Side-chain edits in a nanobody modelled against ribosomal protein L29

The target was the 50S ribosomal protein L29 from Fusobacterium.

Target sequence: MTKLESTKKAICGQLGIKNREMVEEKLNSLAIDMLKRKNFLKKMNMTGKKNIEELSEKYTEITGRIIQKIKEINGIL

Starting nanobody, numbered sequentially rather than by an antibody scheme: QLQLVESGGGLVQAGGSMRLSCAASRNISGFLVGWHRQAPGKQRELVAKIVDGTTNYADSVKGRFTISRDNTKNTVYLQMNSLKVEDTAVYYCAALDLAEFKRYWGQGTQVTVSS

Computed backbone of the complex, before any changes:
């Protein structure tokens, strides 16, 4: 199972998604953002003082997108 | 972290009404909040959820149950009307932190509907 597929499966479990086909494209998009955010967090933990503010801003931006996509999926269900 | 405490459960006759409350230990205004229930021998099921004023209900409770929240009190409510014996279950409050994608559960409160 790919990282993307396992992430989508976890999202379905947490959100109680029964009919995955109705939201598959939005689920893909959400899962991709969650993986991107995970990578930013990893980079922030490995990076010294340089670039930390830029990475932190990107982390915040992705978090906002994630929250919005969760709400969009919830509104369809 | 986050603690959720349910209250308001008990014994009620069929056709009656009951209001459950869920008090959160801190601000949950941005959380997706809901009620689940588990009847004896059955799997836990979603009953109602709310986020940003958008509500969703299980088909079995539509028109009878209403979820609401008071963000100034960090409290979520479930108003249950026209109760049926099949509504008998332990009811759990749940909150999903959308930013961290982490779910929290309460201890549950028993609702028993007698005929």
């Amino acid at each position: 199972m790919t990282k993307l597929e396992s992430t989508k499966k976890a999202i379905c479990g947490q959100l109680g998604i029964k009919n995955r086909e109705m939201v598959e494209e939005k689920l893909n998009s959400l899962a991709i953002d969650m993986l991107k955010r995970k990578n930013f967090l990893k980079k922030m933990n490995m990076t010294g003082k340089k670039n930390i503010e830029e990475l932190s801003e990107k982390y915040t931006e992705i978090t906002g997108r994630i929250i919005q996509k969760i709400k969009e999926i919830n509104g369809i269900l | 972290q986050l603690q959720l405490v349910e209250s308001g459960g008990g014994l009620v006759q069929a056709g009656g009404s009951m209001r459950l409350s869920c008090a959160a230990s801190r601000n949950i205004s941005g959380f997706l909040v809901g009620w689940h229930r588990q009847a004896p021998g059955k799997q836990r099921e979603l009953v109602a959820k709310i986020v940003d004023g958008t509500t969703n209900y299980a088909d079995s409770v539509k028109g009878r149950f209403t979820i609401s929240r008071d963000n100034t009190k960090n409290t979520v409510y479930l108003q249950m009307n026209s109760l049926k014996v099949e509504d008998t279950a332990v009811y759990y409050c749940a909150a999903l932190d959308l930013a961290e994608f982490k779910r929290y559960w309460g201890q549950g409160t028993q609702v028993t509907v007698s005929s």

All structures and binding outcomes described here were computed predictions, not measurements.

The first trial applied L96F + F101Y to the starting design, and predicted affinity decreased. In the binder's CDR3 loop, F101 had rested against target residues I11, Q14, M34 and I70, while L96 had only grazed the target's Q14 and L15. The variant could not be placed reliably. A tyrosine hydroxyl may have suited the largely nonpolar patch poorly, although the extra bulk at position 96 could also have been responsible.

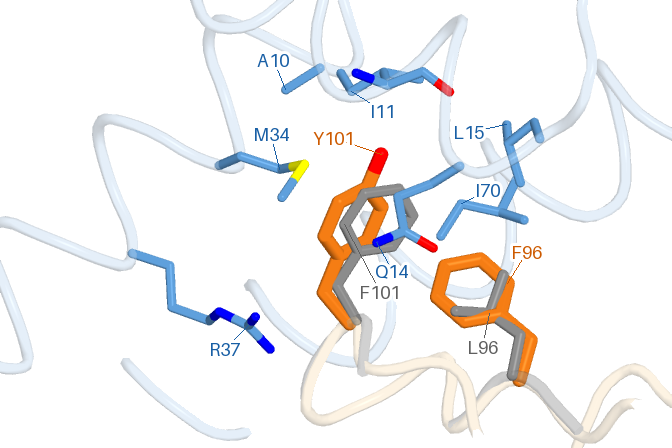
L96F and F101Y near target residues I11, Q14, L15, M34 and I70, with old side chains in gray, new ones in orange and target residues in blue. Dashes in these pictures mark polar contacts in a single prediction; the text goes by what most predictions agree on, which may be fewer bonds.

With V51T + L98V, the second trial gave a weaker modelled interaction than the starting design. The binder's L98, in CDR3, had lain against I67, I70 and K71 on a target helix, and V51, in CDR2, had brushed target N74. No dependable binding arrangement emerged. The shorter valine might have fallen short of the helix, but its effect could not be separated from that of the polar threonine.

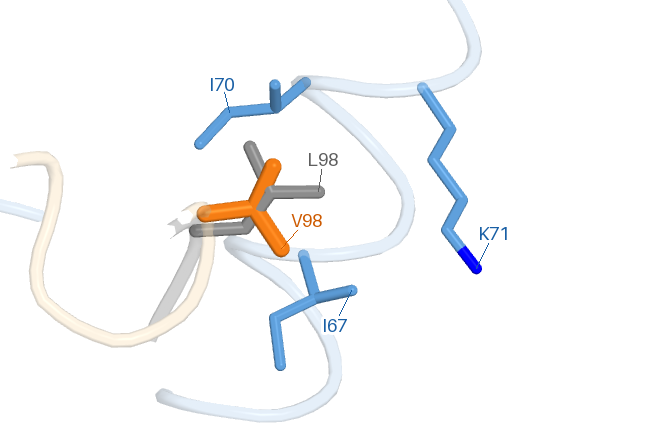
L98V beside target residues I67, I70 and K71.

The third trial, A99Y + F101Y, was predicted to destabilize the complex, so the starting design remained the best design so far. A99, in CDR3, had formed a hydrogen bond through its backbone to target R37. Tyrosine offers the same backbone but needs far more room. Crowding there or the repeated change to F101 could have mattered, but the variant's position was too uncertain to tell.

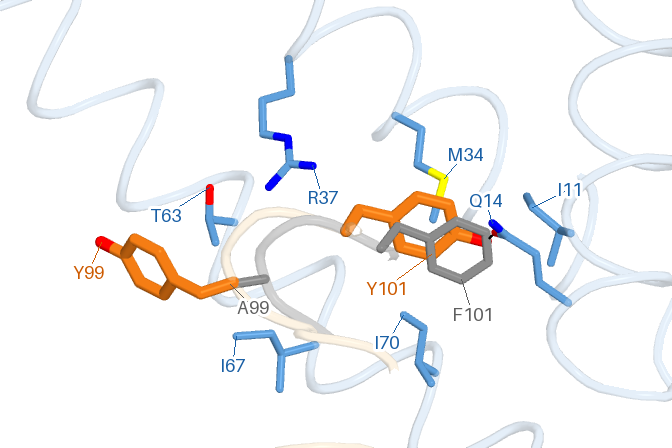
A99Y and F101Y among target residues including I11, M34, R37, I67 and I70.

In the fourth trial, V51L + R103T increased predicted affinity greatly, and both edits were carried forward. Where valine had scarcely reached target N74, the longer L51 fitted against both N74 and K71. In CDR3, T103 kept a hydrogen bond to target Q14 but gave up the arginine's packing and its bond to that residue's backbone. Better filling at position 51 was a plausible contribution, whereas the contacts suggested no clear benefit at 103. Neither edit was tested alone.

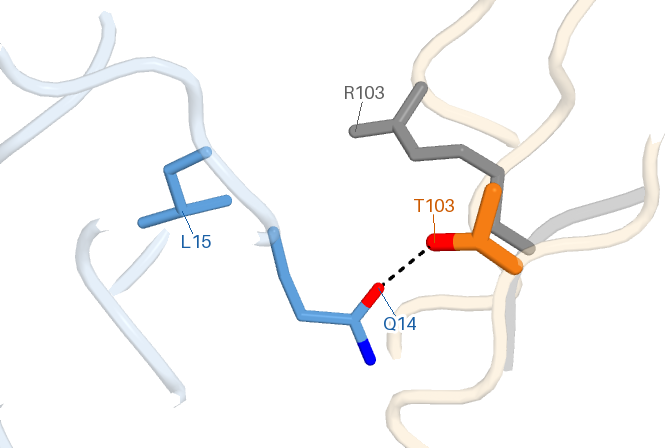
R103T next to target residues Q14 and L15.

The fifth trial added L32R + T54V, and the modelled interaction became stronger, making this the best design so far. In CDR1, L32 had made only glancing contact with target L15 and N74. Arginine formed hydrogen bonds to the target backbone at Q14 and L15 and to N74, and also leaned on L15. Its long side chain ends in a broad group of hydrogen-bond donors, which probably suited carbonyls exposed at the end of a target helix. The accompanying CDR2 edit removed a faint contact with target N74. Elsewhere, binder A99 gained packing with target I67, and binder K49 lost a bond to the target's L15 backbone.

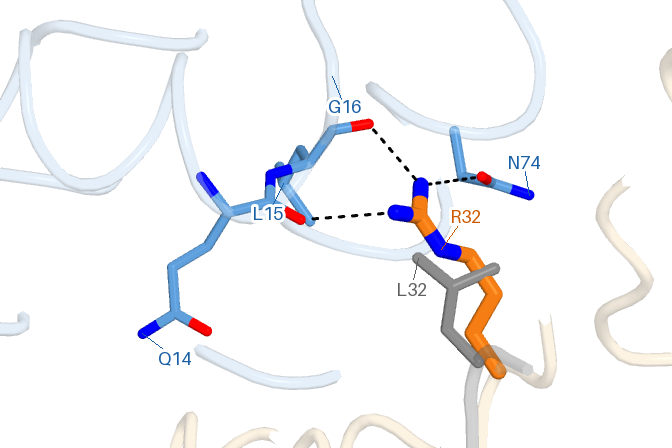
L32R with target residues Q14, L15, G16 and N74.

I28L + R32L, the sixth trial, lowered predicted affinity sharply and was discarded. Binder position 28, in CDR1, had no persistent target contact with either side chain. Leucine at 32 lost the arginine's hydrogen bonds, and the binder also lost A99's packing with target I67 and a bond from the F101 backbone to target Q14. The reversion at 32 was therefore the likelier cause.

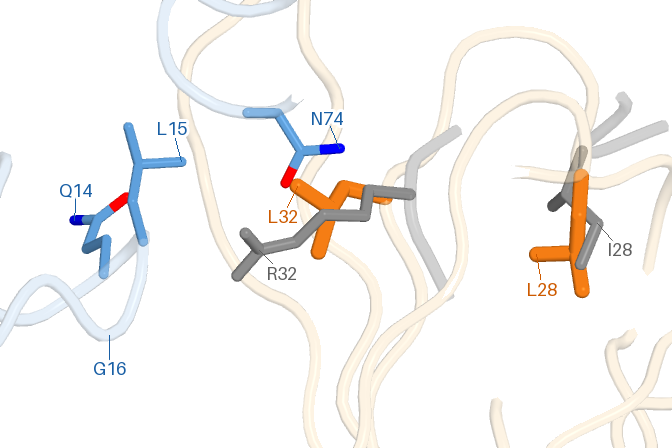
I28L and R32L, shown with target residues Q14, L15, G16 and N74.

The seventh trial combined L51V + T103Q and was predicted to destabilize the complex severely. It shortened the binder leucine that lay against target N74 and replaced the threonine bonded to target Q14 with a longer, more flexible amide. Without a trustworthy model of the bound variant, the loss could not be assigned to either edit, and neither was kept.

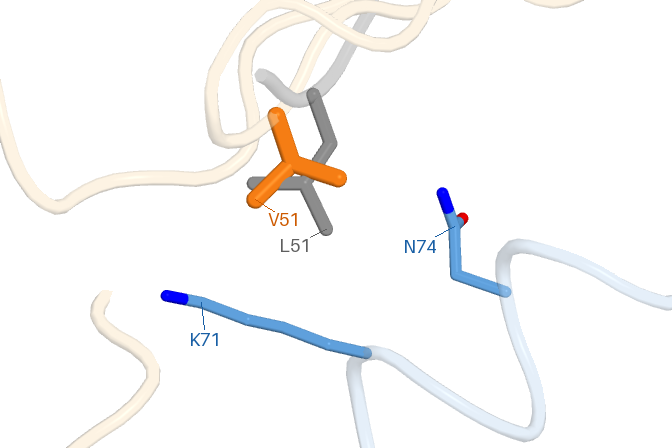
L51V beside target residues K71 and N74.

The eighth trial, S29D, left predicted affinity essentially unchanged and was not adopted. Neither serine nor aspartate at this CDR1 position made lasting contact with the target, so the new charge presumably lay outside the interface.

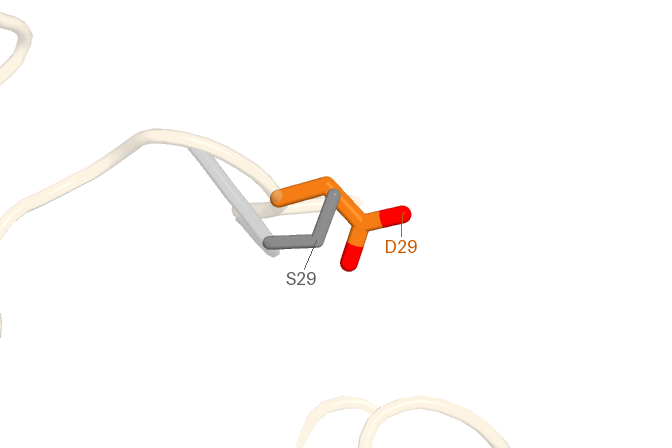
S29D, with no target residue close enough to be drawn.

In the ninth trial, L96V + K102R made the modelled interaction much weaker, and both CDR3 edits were dropped. Valine lost the leucine's marginal contact with target Q14 and L15, while arginine skimmed Q14 just as lysine had. These small changes did not explain so large a loss. L96 may have helped to support the shape of the binder's loop.

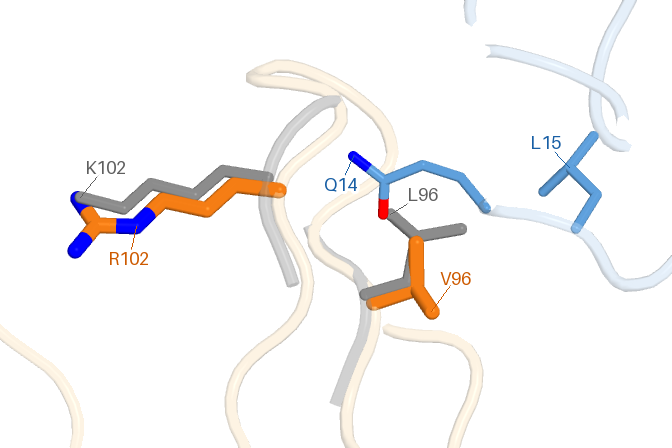
L96V and K102R near target residues Q14 and L15.

The tenth trial made the single edit R32T, and predicted affinity fell steeply. The variant had no reliable placement on the target. Although threonine can form hydrogen bonds, it was probably too short to span the target's Q14 and L15 backbone and N74 as arginine had. This isolated the importance of the binder's R32, which was retained.

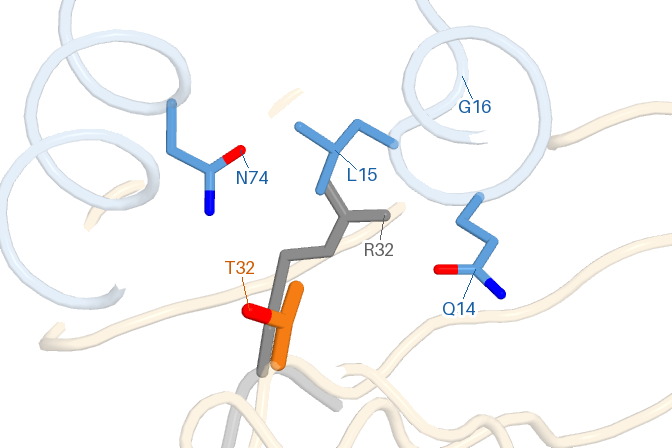
R32T with target residues Q14, L15, G16 and N74.

K49H, the eleventh trial, was predicted to stabilize the complex and gave a new best design so far. This CDR2 lysine had formed a hydrogen bond to target N74, whereas histidine only lightly touched target N74 and L77. Binder N56 gained packing against L77, and binder A99 lost its packing against target I67. The histidine's own contacts did not account for the gain, which may have come from a small adjustment of CDR2 against the target's C-terminus.

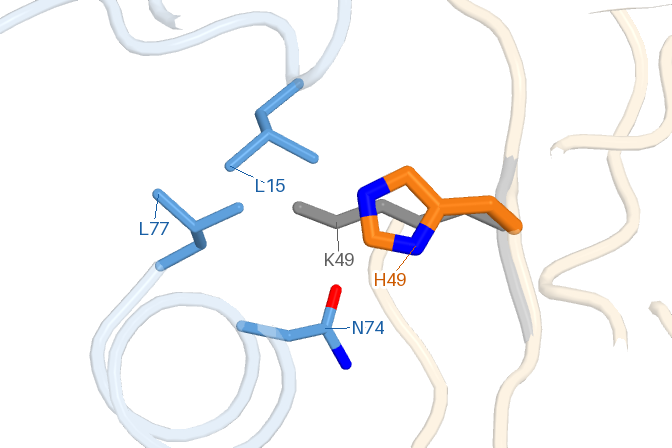
K49H among target residues L15, N74 and L77.

The twelfth trial introduced R32M + V54T into that design, and the modelled interaction weakened greatly, so neither edit was kept. Methionine lay against target L15 and N74 but made none of the arginine's hydrogen bonds, and binder position 54 remained at the fringe of N74. The binder's F101 lost its backbone bond to target Q14 and its packing with L15, although H49 gained a bond to the target's L15 backbone. A long nonpolar side chain apparently could not stand in for arginine.

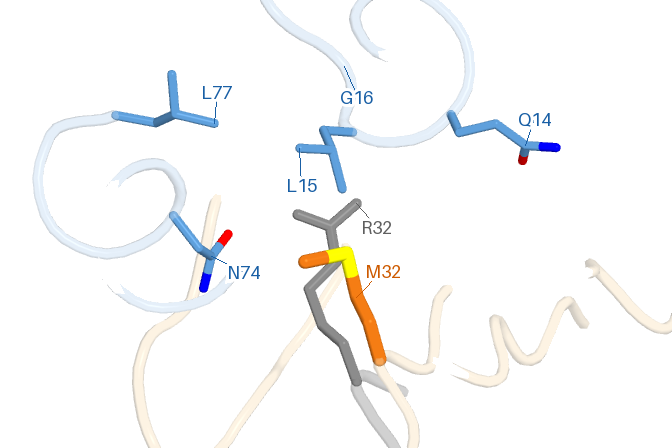
R32M with target residues Q14, L15, G16, N74 and L77.

For N56D + L98I, the thirteenth trial, predicted affinity decreased substantially and the edits were rejected. Aspartate lost most of the asparagine's contact with target L77. Isoleucine kept the same target partners as leucine, I67, I70 and K71, and binder A99 regained contact with I67. A negative charge near the target's terminal carboxylate may have been unfavorable, though a poorer fit of the differently branched isoleucine could not be excluded.

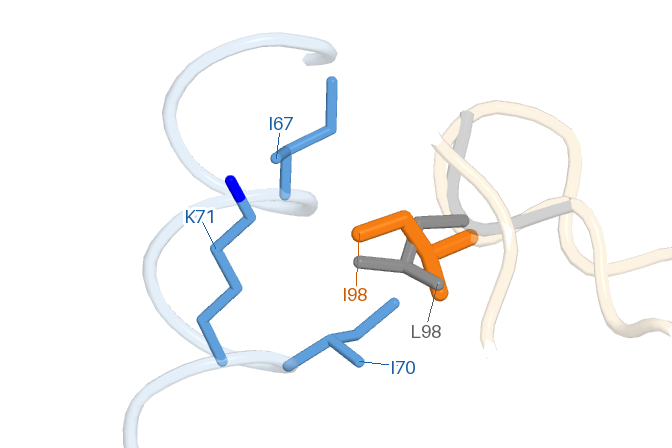
L98I beside target residues I67, I70 and K71.

The fourteenth trial, R32L + T103M, was predicted to destabilize the complex greatly and was set aside. Both edits put nonpolar side chains where the binder had made hydrogen bonds around target Q14. Losing these bonds was a reasonable explanation, but the model was too uncertain to show the new contacts.

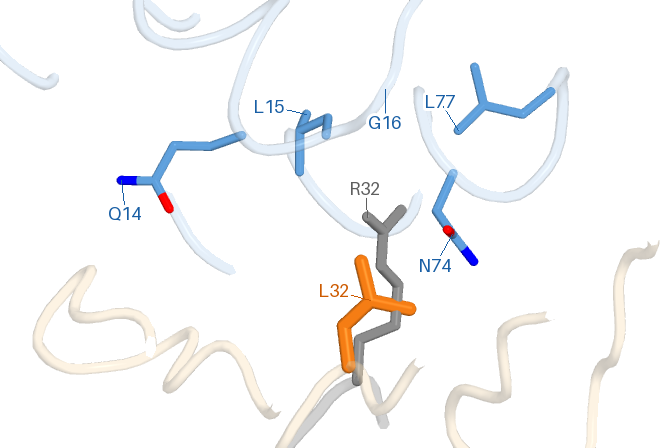
R32L, with the variant laid onto the earlier design's pose, near target residues Q14, L15, G16, N74 and L77.

R32L + E100L gave a far weaker modelled interaction in the fifteenth trial, leaving the best design so far unchanged. CDR3 position 100 hardly met target R37 as either glutamate or leucine. L32 again only grazed target L15 and N74, and binder F101 lost its backbone bond to target Q14 and its packing with L15. New contact between binder L51 and target K71 did not compensate. The recurring losses at F101 suggested that R32 also helped to seat CDR3.

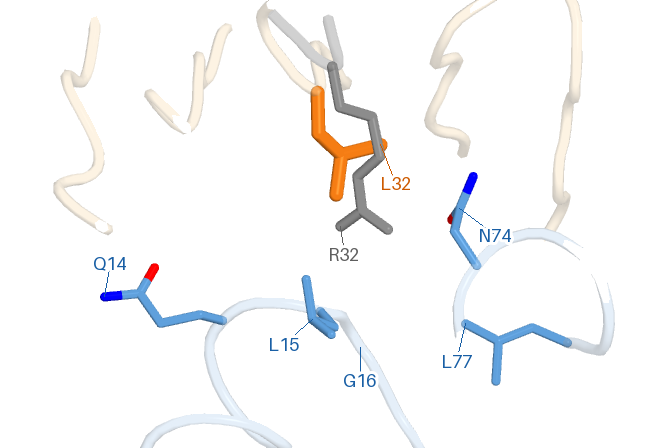
R32L with target residues Q14, L15, G16, N74 and L77.

The sixteenth trial tested T103E alone, which brought a large decrease in predicted affinity. Glutamate lost the threonine's hydrogen bond to target Q14, and the bond from the binder's F101 backbone to Q14 disappeared too, although binder L51 gained packing with target K71. A longer, negatively charged side chain with no hydroxyl probably fitted poorly beside Q14, and threonine stayed.

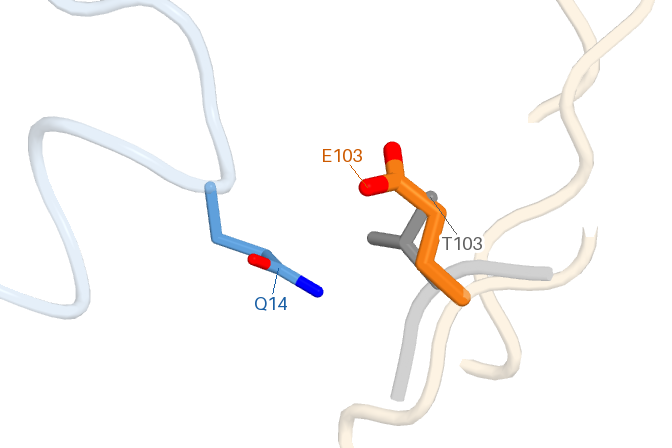
T103E next to target residue Q14.

In the seventeenth trial, R32K + T103R was predicted to destabilize the complex strongly and was not carried forward. Lysine bonded to and lay against target N74 but lost the hold on the Q14 and L15 backbone. R103 recovered its original bonds and packing with target Q14, and binder L51 met target K71, yet the binder lost N56's packing with target L77 and F101's backbone bond to Q14. Richer contact at position 103 was thus not enough to sustain this combination.

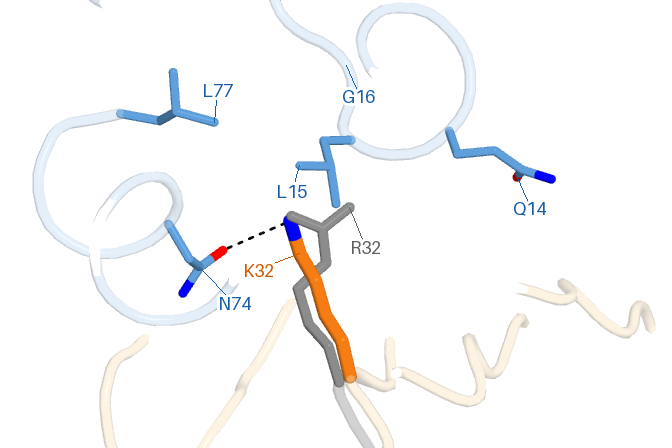
R32K near target residues Q14, L15, G16, N74 and L77.

The eighteenth trial made R32K by itself, and the modelled interaction became much weaker. Lysine preserved the positive charge, bonded to the target's L15 backbone and N74, and packed against N74, but it lost the bond to the Q14 backbone and the packing with L15. Charge alone was therefore insufficient. Arginine, which was kept, probably succeeded because its flat guanidinium group could bridge more widely spaced acceptors than lysine's amine.

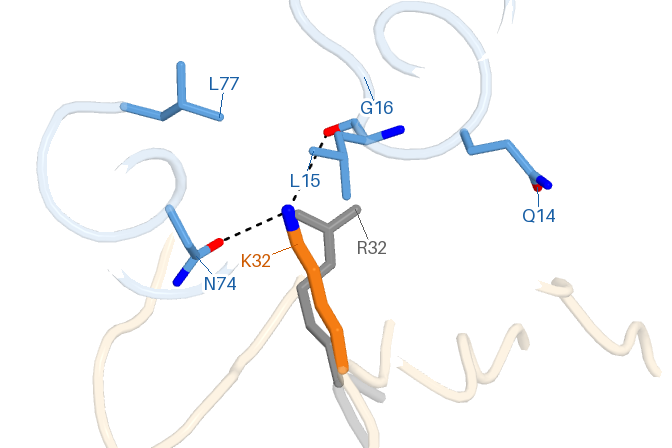
R32K shown against target residues Q14, L15, G16, N74 and L77.

With E100K + F101R in the nineteenth trial, predicted affinity dropped sharply, and the edits were discarded. Binder E100 had only brushed target R37, whereas F101 had nestled among target I11, Q14, L15, M34 and I70. No credible bound arrangement was obtained. Putting a charge into that mostly hydrophobic patch was probably costly, and both new positive side chains may have been repelled by the target's R37.

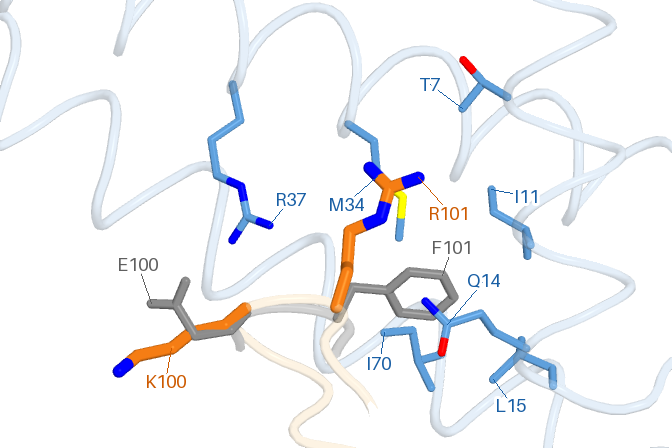
E100K and F101R, with the variant laid onto the earlier design's pose, near target residues including I11, Q14, L15, M34, R37 and I70.

The best design overall came from the eleventh trial and carried L32R + K49H + V51L + T54V + R103T. Its predicted affinity was far higher than that of the starting nanobody, and its interface was modelled with confidence.

Final sequence: QLQLVESGGGLVQAGGSMRLSCAASRNISGFRVGWHRQAPGKQRELVAHILDGVTNYADSVKGRFTISRDNTKNTVYLQMNSLKVEDTAVYYCAALDLAEFKTYWGQGTQVTVSS

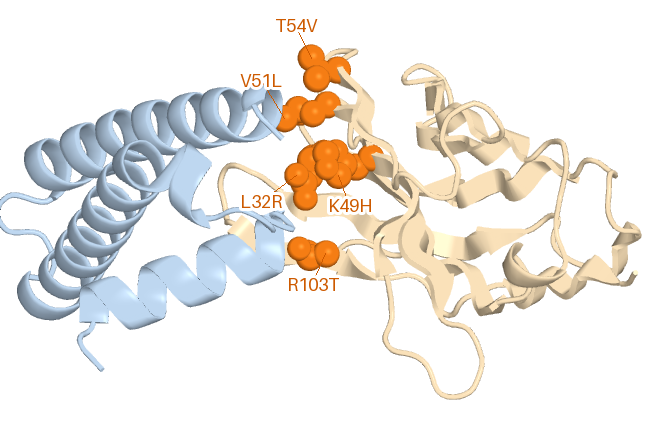
The whole final complex, with the target in pale blue, the binder in pale orange and side chains that differ from the start as orange spheres.

Taken together, the predictions favored a binder that combined hydrogen bonds around target Q14, L15 and N74 with nonpolar packing against the neighboring helices. The clearest preference was for arginine at binder position 32, where lysine and threonine were each much poorer alone, as was every later pair of edits that placed leucine or methionine there. At binder position 103, a small threonine bonded to target Q14 was favored over glutamate, and at 49 histidine was favored over lysine.

The binder's hydrophobic contact rested on F101 in the target patch of I11, L15, M34 and I70, and on L98 against target I67, I70 and K71. Beside them, binder L51 lay against target N74 and the neutral N56 against target L77, although these four positions were changed only in paired edits. The binder's D52 salt bridge to target K71, never edited, and the A99 backbone bond to target R37 completed the interface. The predictions argued against replacing R32 or placing an acid at 103 and, less directly, against polar or charged replacements for F101, an acid at 56, and shortening the binder's leucines at 51, 96 and 98.